The target is a DUF4333 domain-containing protein from Gordonia, possibly just one domain of it, with this sequence: MRARIAGGIAAAAVVFAGLTGCSVEASVGGKSVSKSELETKAKAALQPQVNVTFDEFRCQGGLELKTGKTQQCAIQFNNQWQIVNVTATDDDGKFNVKTVPGIVPQPEWAK

The starting binder is a nanobody: DVQLQASGGGSVQAGGSLRLSCVASQNIDDFFFMGWYRQVPGSQRERVALILDLGTSYAGSVEGRFTISRDNAKNSIYLQMNNLKPEDSAVYYCRAFNGGDYWGQGTQVTVSS

Structure prediction before any mutation:
């Protein structure tokens, strides 16, 4: 999946796990993935790892496609919430998904 | 680099019990989940049980007979296996996942009829 995002147009494609390679936008810098696209792609990265279906996967915002940029997201399962950090691992749409230990109240940005 | 060491396998007769242990080289609070998988030669590795902060999950074939647990102070997870059946014979692997994907060495479980 390829990211082709500029600002308010959410045509981004995020390269899942980096296995597919990606033809990316021609512009230098400024590439990003919208909130909704990040929610879809990060959920798709985590969901196959477990046999439970997440009730919600919500992100606070989008993600700049620059190595080291991070966005806070959260998963809901069984009426409980856990924070998940999504970090860009390259400039081409690869990212890593890591949970933060512990159960938290529903984030305000996920309501 | 995360190291996982699984132990506790062995041979038992059907109806018996075994307890598997897996010790991690780091704080297991850092993982999204840990779990046990098993593999019979010629087959794909299958999930047996997972433990997360959000709960536990079991394969249908072992539910009610197997219990996964963890002890954060010992950086360990366990699989209590009761009422073992010949179909449970396999190499059992410990897994830890959070961004990275880590597997332990297998431990053989053999259940004779």
């Amino acid at each position: 999946m390829r990211a082709r995002i500029a600002g308010g147009i959410a045509a981004a494609a995020v390269v899942f796990a980096g296995l597919t390679g990606c033809s990316v936008e021609a512009s230098v810098g400024g590439k990003s993935v919208s909130k909704s696209e990040l929610e879809t792609k990060a959920k798709a990265a985590l969901q196959p790892q477990v046999n439970v279906t997440f009730d919600e996967f919500r992100c606070q915002g989008g993600l700049e496609l620059k190595t080291g940029k991070t966005q806070q997201c959260a998963i809901q399962f069984n009426n409980q919430w856990q924070i998940v950090n999504v970090t860009a691992t390259d400039d081409d749409g690869k990212f890593n998904v890591k949970t933060v230990p512990g159960i938290v109240p529903q984030p305000e940005w996920a309501k | 680099d995360v190291q996982l060491q699984a132990s506790g396998g062995g041979s038992v007769q059907a109806g018996g019990s075994l307890r598997l242990s897996c010790v991690a080289s780091q704080n297991i609070d850092d993982f999204f989940f840990m779990g046990w998988y098993r593999q019979v030669p010629g087959s794909q590795r299958e999930r047996v049980a997972l433990i997360l902060d959000l709960g536990t999950s079991y394969a249908g074939s072992v539910e009610g007979r197997f219990t996964i647990s963890r002890d954060n102070a010992k950086n360990s997870i366990y699989l209590q296996m009761n009422n073992l059946k010949p179909e449970d014979s396999a190499v059992y692997y410990c897994r830890a996942f959070n961004g990275g994907d880590y597997w332990g060495q297998g431990t053989q479980v053999t259940v004779s009829s």

The site spans a target helix bearing Leu46, Gln49 and Val50, strands bearing Ile75, Phe77, Gln82 and Thr99, and loops around Asn51 and Gly102. Initially, the nanobody meets the helix with Phe32 and Phe33 of CDR1 and Arg95 and Phe97 of CDR3, while Asp53 and Leu54 of CDR2 reach the strands.

Numbering is sequential along each chain and follows no antibody scheme. All structures and binding effects here are computed predictions, not experimental findings. Each variant makes substitutions in the best nanobody so far, the baseline, and is compared with it.

How does Leu52 to Phe change affinity? It probably raises it, and this variant becomes the baseline. In CDR2, leucine only grazes target Val50, whereas phenylalanine rests against target Val50, Val52 and Phe77. The larger ring appears to fill a hydrophobic patch that leucine leaves open.

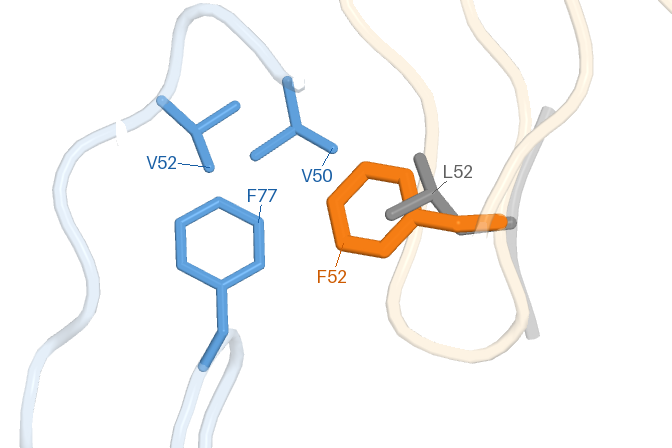
Leu52 to Phe, with the old side chain gray, the new one orange, and target Val50, Val52 and Phe77 blue. These views use one predicted model apiece and draw its polar contacts as dashes; the description keeps to bonds found in a majority of the models.

Up, down or flat: where does Asp53 to Arg take binding? Far down, by prediction, with no reliable bound arrangement. Aspartate hydrogen-bonds to target Gln82 and the backbone of Gly102. Arginine is longer and positive, and its side chain donates hydrogen bonds, so it probably cannot replace that acceptor.

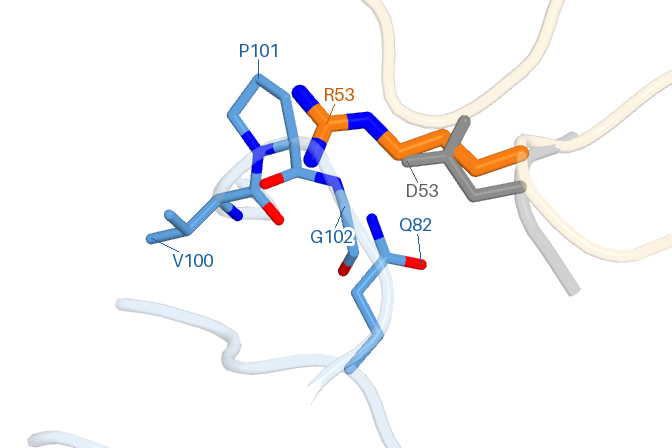
Asp53 to Arg, overlaid on the baseline pose near target Gln82 and Gly102.

Should we worry about Phe32 to Met with Leu54 to Phe? Yes, binding is predicted to worsen greatly, and the nanobody's placement becomes uncertain. Binder Phe32 lies against target Leu46, Val50, Ile75 and Thr99, and binder Leu54 against target Ile75, Phe77, Gln80 and Gln82. Both replacements remain hydrophobic, suggesting a problem of shape at one position or both.

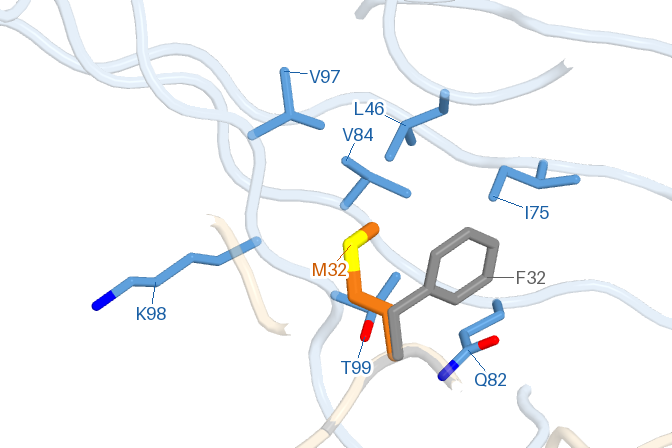
Phe32 to Met, overlaid on the baseline pose near target Leu46, Ile75 and Thr99.

Would we regret ordering Phe31 to Ile with Phe33 to Tyr? Probably, since predicted binding falls sharply and no convincing complex emerges. Binder Phe31 scarcely reaches target Thr99, while binder Phe33 leans on target Gln49 and Val50. The added hydroxyl might fit poorly, or isoleucine might reshape CDR1.

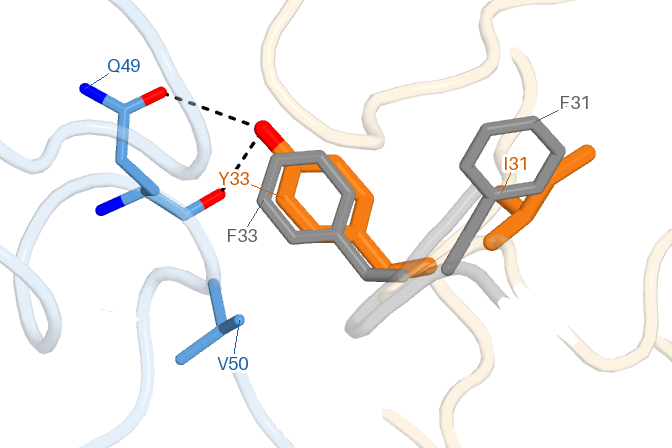
Phe31 to Ile and Phe33 to Tyr, with target Gln49 and Val50.

What do Tyr58 to Leu and Asn98 to Gln do to affinity? They probably leave it about unchanged, so the baseline stays. Binder position 58, in CDR2, makes no lasting target contact either way. In CDR3, glutamine keeps asparagine's amide chemistry and its contact with target Lys98.

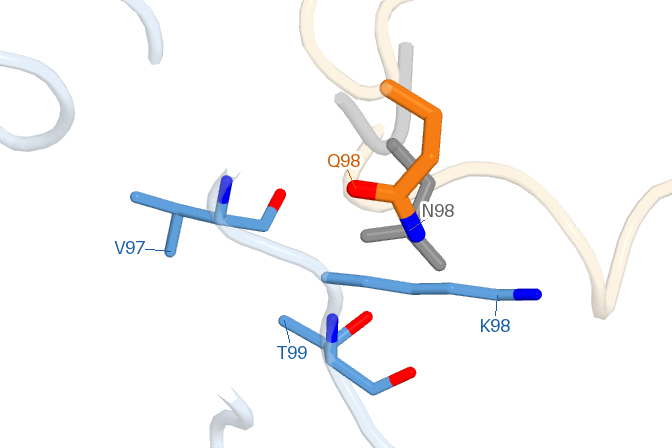
Asn98 to Gln beside target Val97, Lys98 and Thr99.

Does binding rise, fall or hold with Leu54 to Gln and Gly100 to Arg? It is predicted to fall steeply, leaving no dependable pose. Glutamine would put a polar amide against hydrophobic target Ile75 and Phe77. Binder Gly100 has no regular target contact, but replacing it could constrain CDR3, so either substitution may contribute.

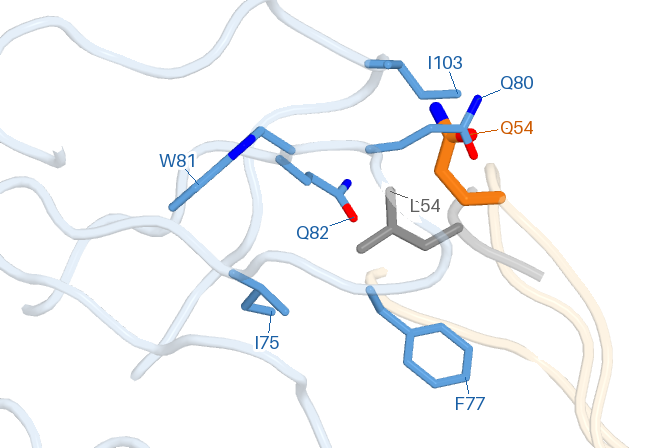
Leu54 to Gln, overlaid on the baseline pose near target Ile75, Phe77 and Gln82.

Is Leu54 to Phe alone cause for concern? Yes, modelled binding is far worse, with no trustworthy placement. This substitution is therefore sufficient for a loss like that seen when it accompanies Phe32 to Met. A rigid ring probably cannot fit where leucine nestles against the target strands.

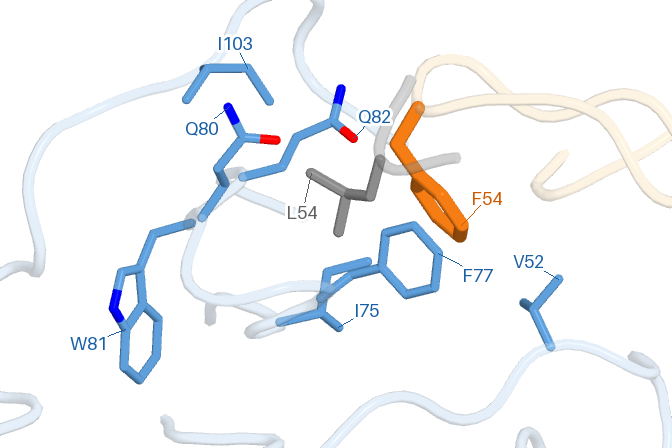
Leu54 to Phe among target Ile75, Phe77, Gln80 and Gln82.

Would we be sorry to order Arg95 to Ile with Phe97 to Glu? Probably, as predicted binding is much weaker and the complex is poorly defined. Both original residues engage target Gln49, arginine through a hydrogen bond and phenylalanine through packing. Replacing them together plausibly releases CDR3 from the helix.

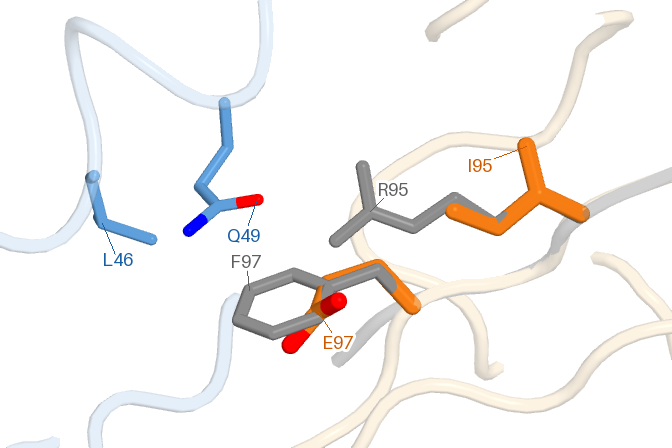
Arg95 to Ile and Phe97 to Glu, overlaid on the baseline pose near target Leu46 and Gln49.

How does affinity respond to Asp29 to Phe with Leu54 to Met? It probably rises, and both substitutions enter the baseline. In CDR1, phenylalanine keeps aspartate's contact with target Pro101 and extends to Gly102. Methionine retains leucine's strand contacts and its backbone hydrogen bond to target Asn78. Better coverage of the loop or a more adaptable fit on the strands could explain the gain.

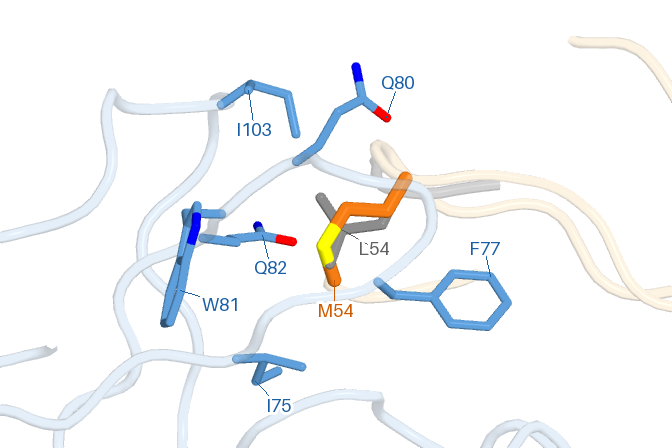
Leu54 to Met among target Ile75, Phe77, Gln80 and Gln82.

Up, down or flat for Asn98 to Asp? Down, the prediction says. Asparagine lies against target Lys98 and hydrogen-bonds to the side chain and backbone of target Thr99. Aspartate loses those bonds and hardly meets the lysine despite its opposite charge. The missing amide donor may be the reason.

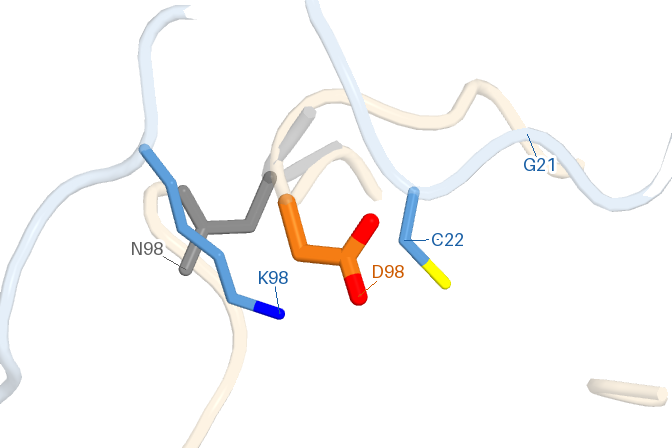
Asn98 to Asp near target Cys22 and Lys98, with the old binder overlaid on the new pose.

Should Leu50 to Phe with Gly99 to Ser worry us? Yes, binding is expected to be much worse. Binder position 50 still touches target Val50, and serine makes closer contact with target Asn96. Elsewhere, however, binder Met54 loses its hydrogen bond to target Asn78 and its contact with Gln80, suggesting that added bulk unsettles CDR2.

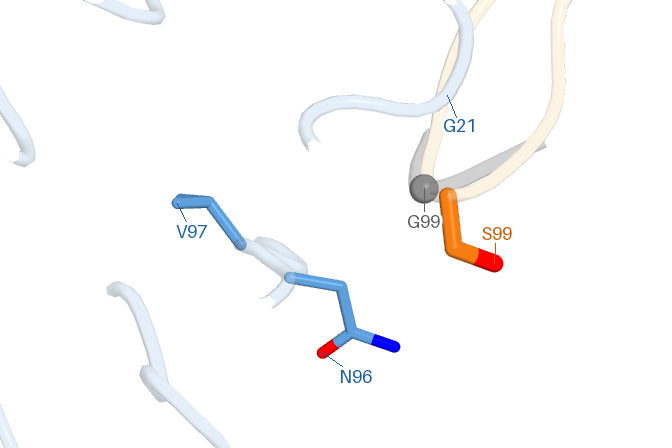
Gly99 to Ser beside target Asn96 and Val97.

Is Phe33 to Val with Asn98 to Asp an order we would regret? No, predicted binding improves, and both join the baseline. Valine keeps the ring's contacts with target Gln49 and Val50, while aspartate again gives up the bonds to target Thr99. The nanobody shifts, bringing its Phe32 against target Gln49 and its Met54 against target Gln76. Since Asn98 to Asp alone is unfavorable, valine appears to make the difference, perhaps by letting the binder reseat itself.

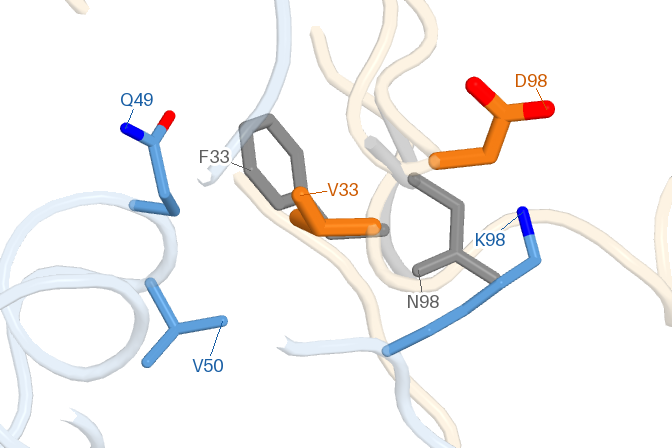
Phe33 to Val and Asn98 to Asp near target Gln49, Val50 and Lys98, with the old binder overlaid on the new pose.

How do Met54 to Trp and Ser57 to Asp change affinity? They probably lower it greatly. Methionine touches a broad target surface, including Ile75, Phe77, Trp81 and Ile103, but tryptophan retains only Phe77. In the shifted pose, aspartate hydrogen-bonds to target Asn51, which serine only brushes, while framework Arg47 loses that partner. The pattern suggests again that position 54 accommodates rings poorly, though aspartate may share the blame.

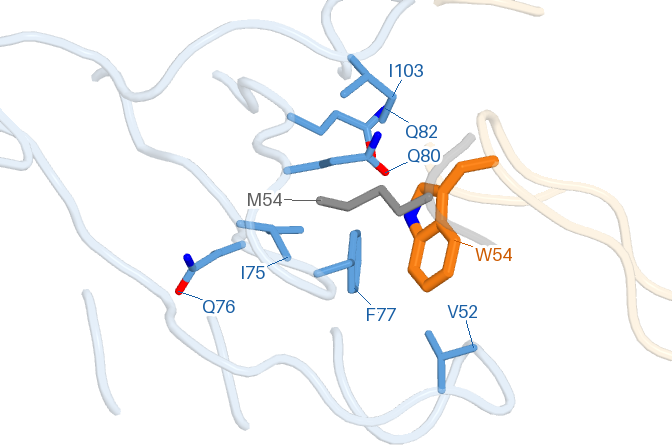
Met54 to Trp among target Ile75, Phe77, Gln82 and Ile103.

Does binding go up, go down or stay flat with Asp53 to Phe and Ser57 to Arg? It is predicted to go down. The binder moves, laying phenylalanine against target Gln82 and Pro101 through Ile103, while arginine bonds to the backbone of target Asn51. These contacts may not repay the loss of aspartate's hydrogen bonds.

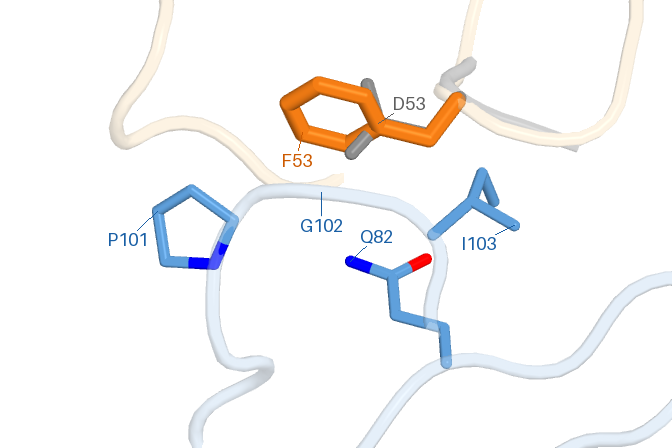
Asp53 to Phe beside target Gln82, Pro101, Gly102 and Ile103.

Need we be concerned about Leu50 to Ile with Phe97 to Glu? Yes, computed binding drops sharply. The replacements still touch target Val50 and Gln49, respectively, but binder Met54 loses target Gln76, Gln80 and Trp81. Altered branching or a new charge beside the helix could be responsible; the contacts do not settle it.

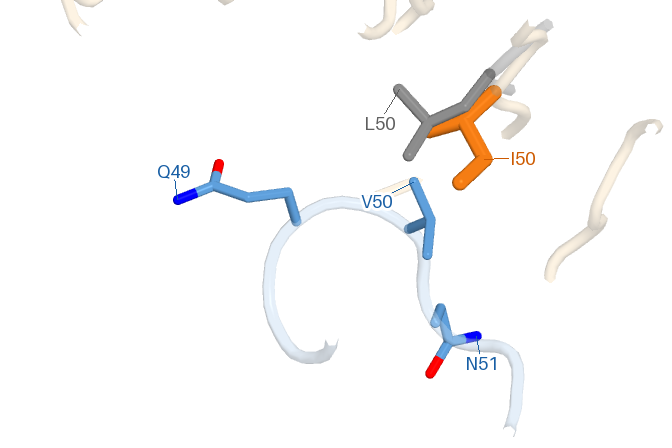
Leu50 to Ile beside target Gln49, Val50 and Asn51.

Would we regret choosing Asp53 to Glu? Not really, as predicted binding is about the same, and the baseline keeps aspartate. Although the pose shifts, glutamate preserves the hydrogen bonds to target Gln82 and the Gly102 backbone. The carboxylate seems to matter more than its exact reach.

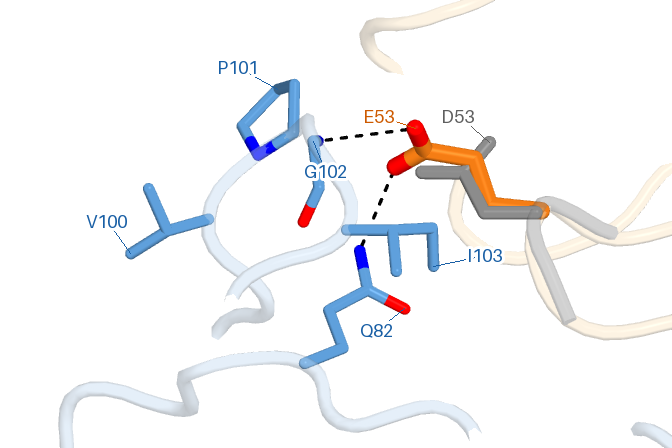
Asp53 to Glu beside target Gln82, Pro101 and Gly102.

What happens to affinity with Val33 to Met and Phe52 to Gly? It probably falls a long way, and no credible pose remains. Glycine removes the ring covering target Val50, Val52 and Phe77, likely leaving a gap and loosening CDR2. Methionine also adds length beside the target helix, an effect we cannot separate.

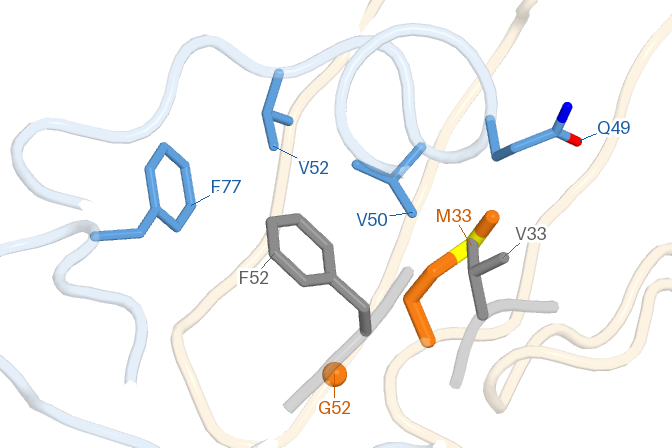
Val33 to Met and Phe52 to Gly, with target Gln49, Val50, Val52 and Phe77.

Up, down or flat for Phe29 to Val with Phe52 to Val? Far down in the prediction, with the binding arrangement unresolved. Binder Phe29 rests on target Pro101, and binder Phe52 on the patch around target Phe77. Valine is hydrophobic too, but may be too short at either place.

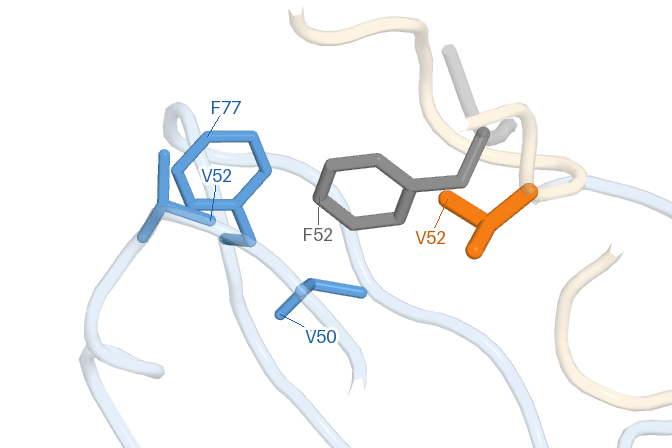
Phe52 to Val beside target Val50, Val52 and Phe77.

Should we worry about Asp53 to Arg on the present baseline? Yes, binding is again predicted to be far worse, with no reliable placement. Aspartate still bonds to target Gln82 and Gly102, and the intervening substitutions apparently do nothing to accommodate arginine there.

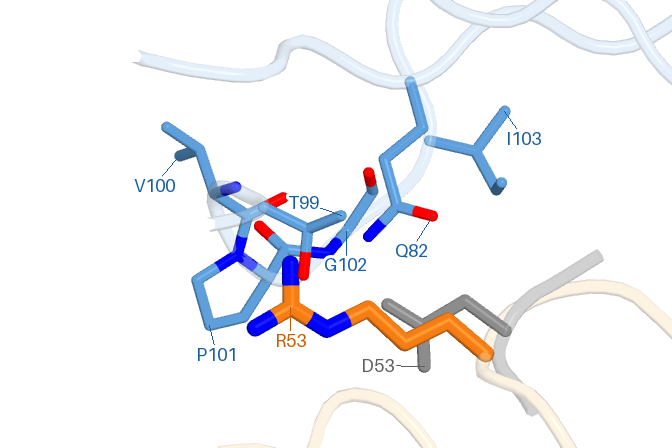
Asp53 to Arg, overlaid on the baseline pose near target Gln82, Gly102 and Ile103.

The best design overall carries Asp29 to Phe, Phe33 to Val, Leu52 to Phe, Leu54 to Met and Asn98 to Asp. It is predicted to bind far better than the start, with a confidently modelled interface.

Its sequence is: DVQLQASGGGSVQAGGSLRLSCVASQNIFDFFVMGWYRQVPGSQRERVALIFDMGTSYAGSVEGRFTISRDNAKNSIYLQMNNLKPEDSAVYYCRAFDGGDYWGQGTQVTVSS

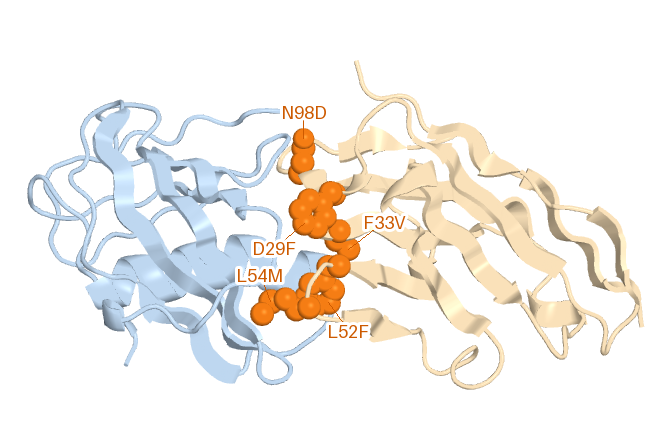
The final complex, with the target pale blue, the binder pale orange, and side chains that differ from the start as orange spheres.

What, then, does this target want? The predictions favor a closely fitted CDR2, with phenylalanine at binder position 52 covering target Val50, Val52 and Phe77. Beside it, they favor aspartate or glutamate at 53, bonding to target Gln82 and Gly102, and methionine or leucine at 54 against the strands.

Along the target helix, the favored binder has a small valine at 33 and retains Phe32, Leu50, Arg95 and Phe97, while its Phe29 covers target Pro101. Evidence for these comes from paired substitutions and is less certain. Binder Asp98 is carried along without any demonstrated benefit of its own.

The predictions argue most directly against arginine at binder position 53 and phenylalanine at 54. Paired substitutions also caution against shrinking 52, placing tryptophan or glutamine at 54, and putting glutamate at 97.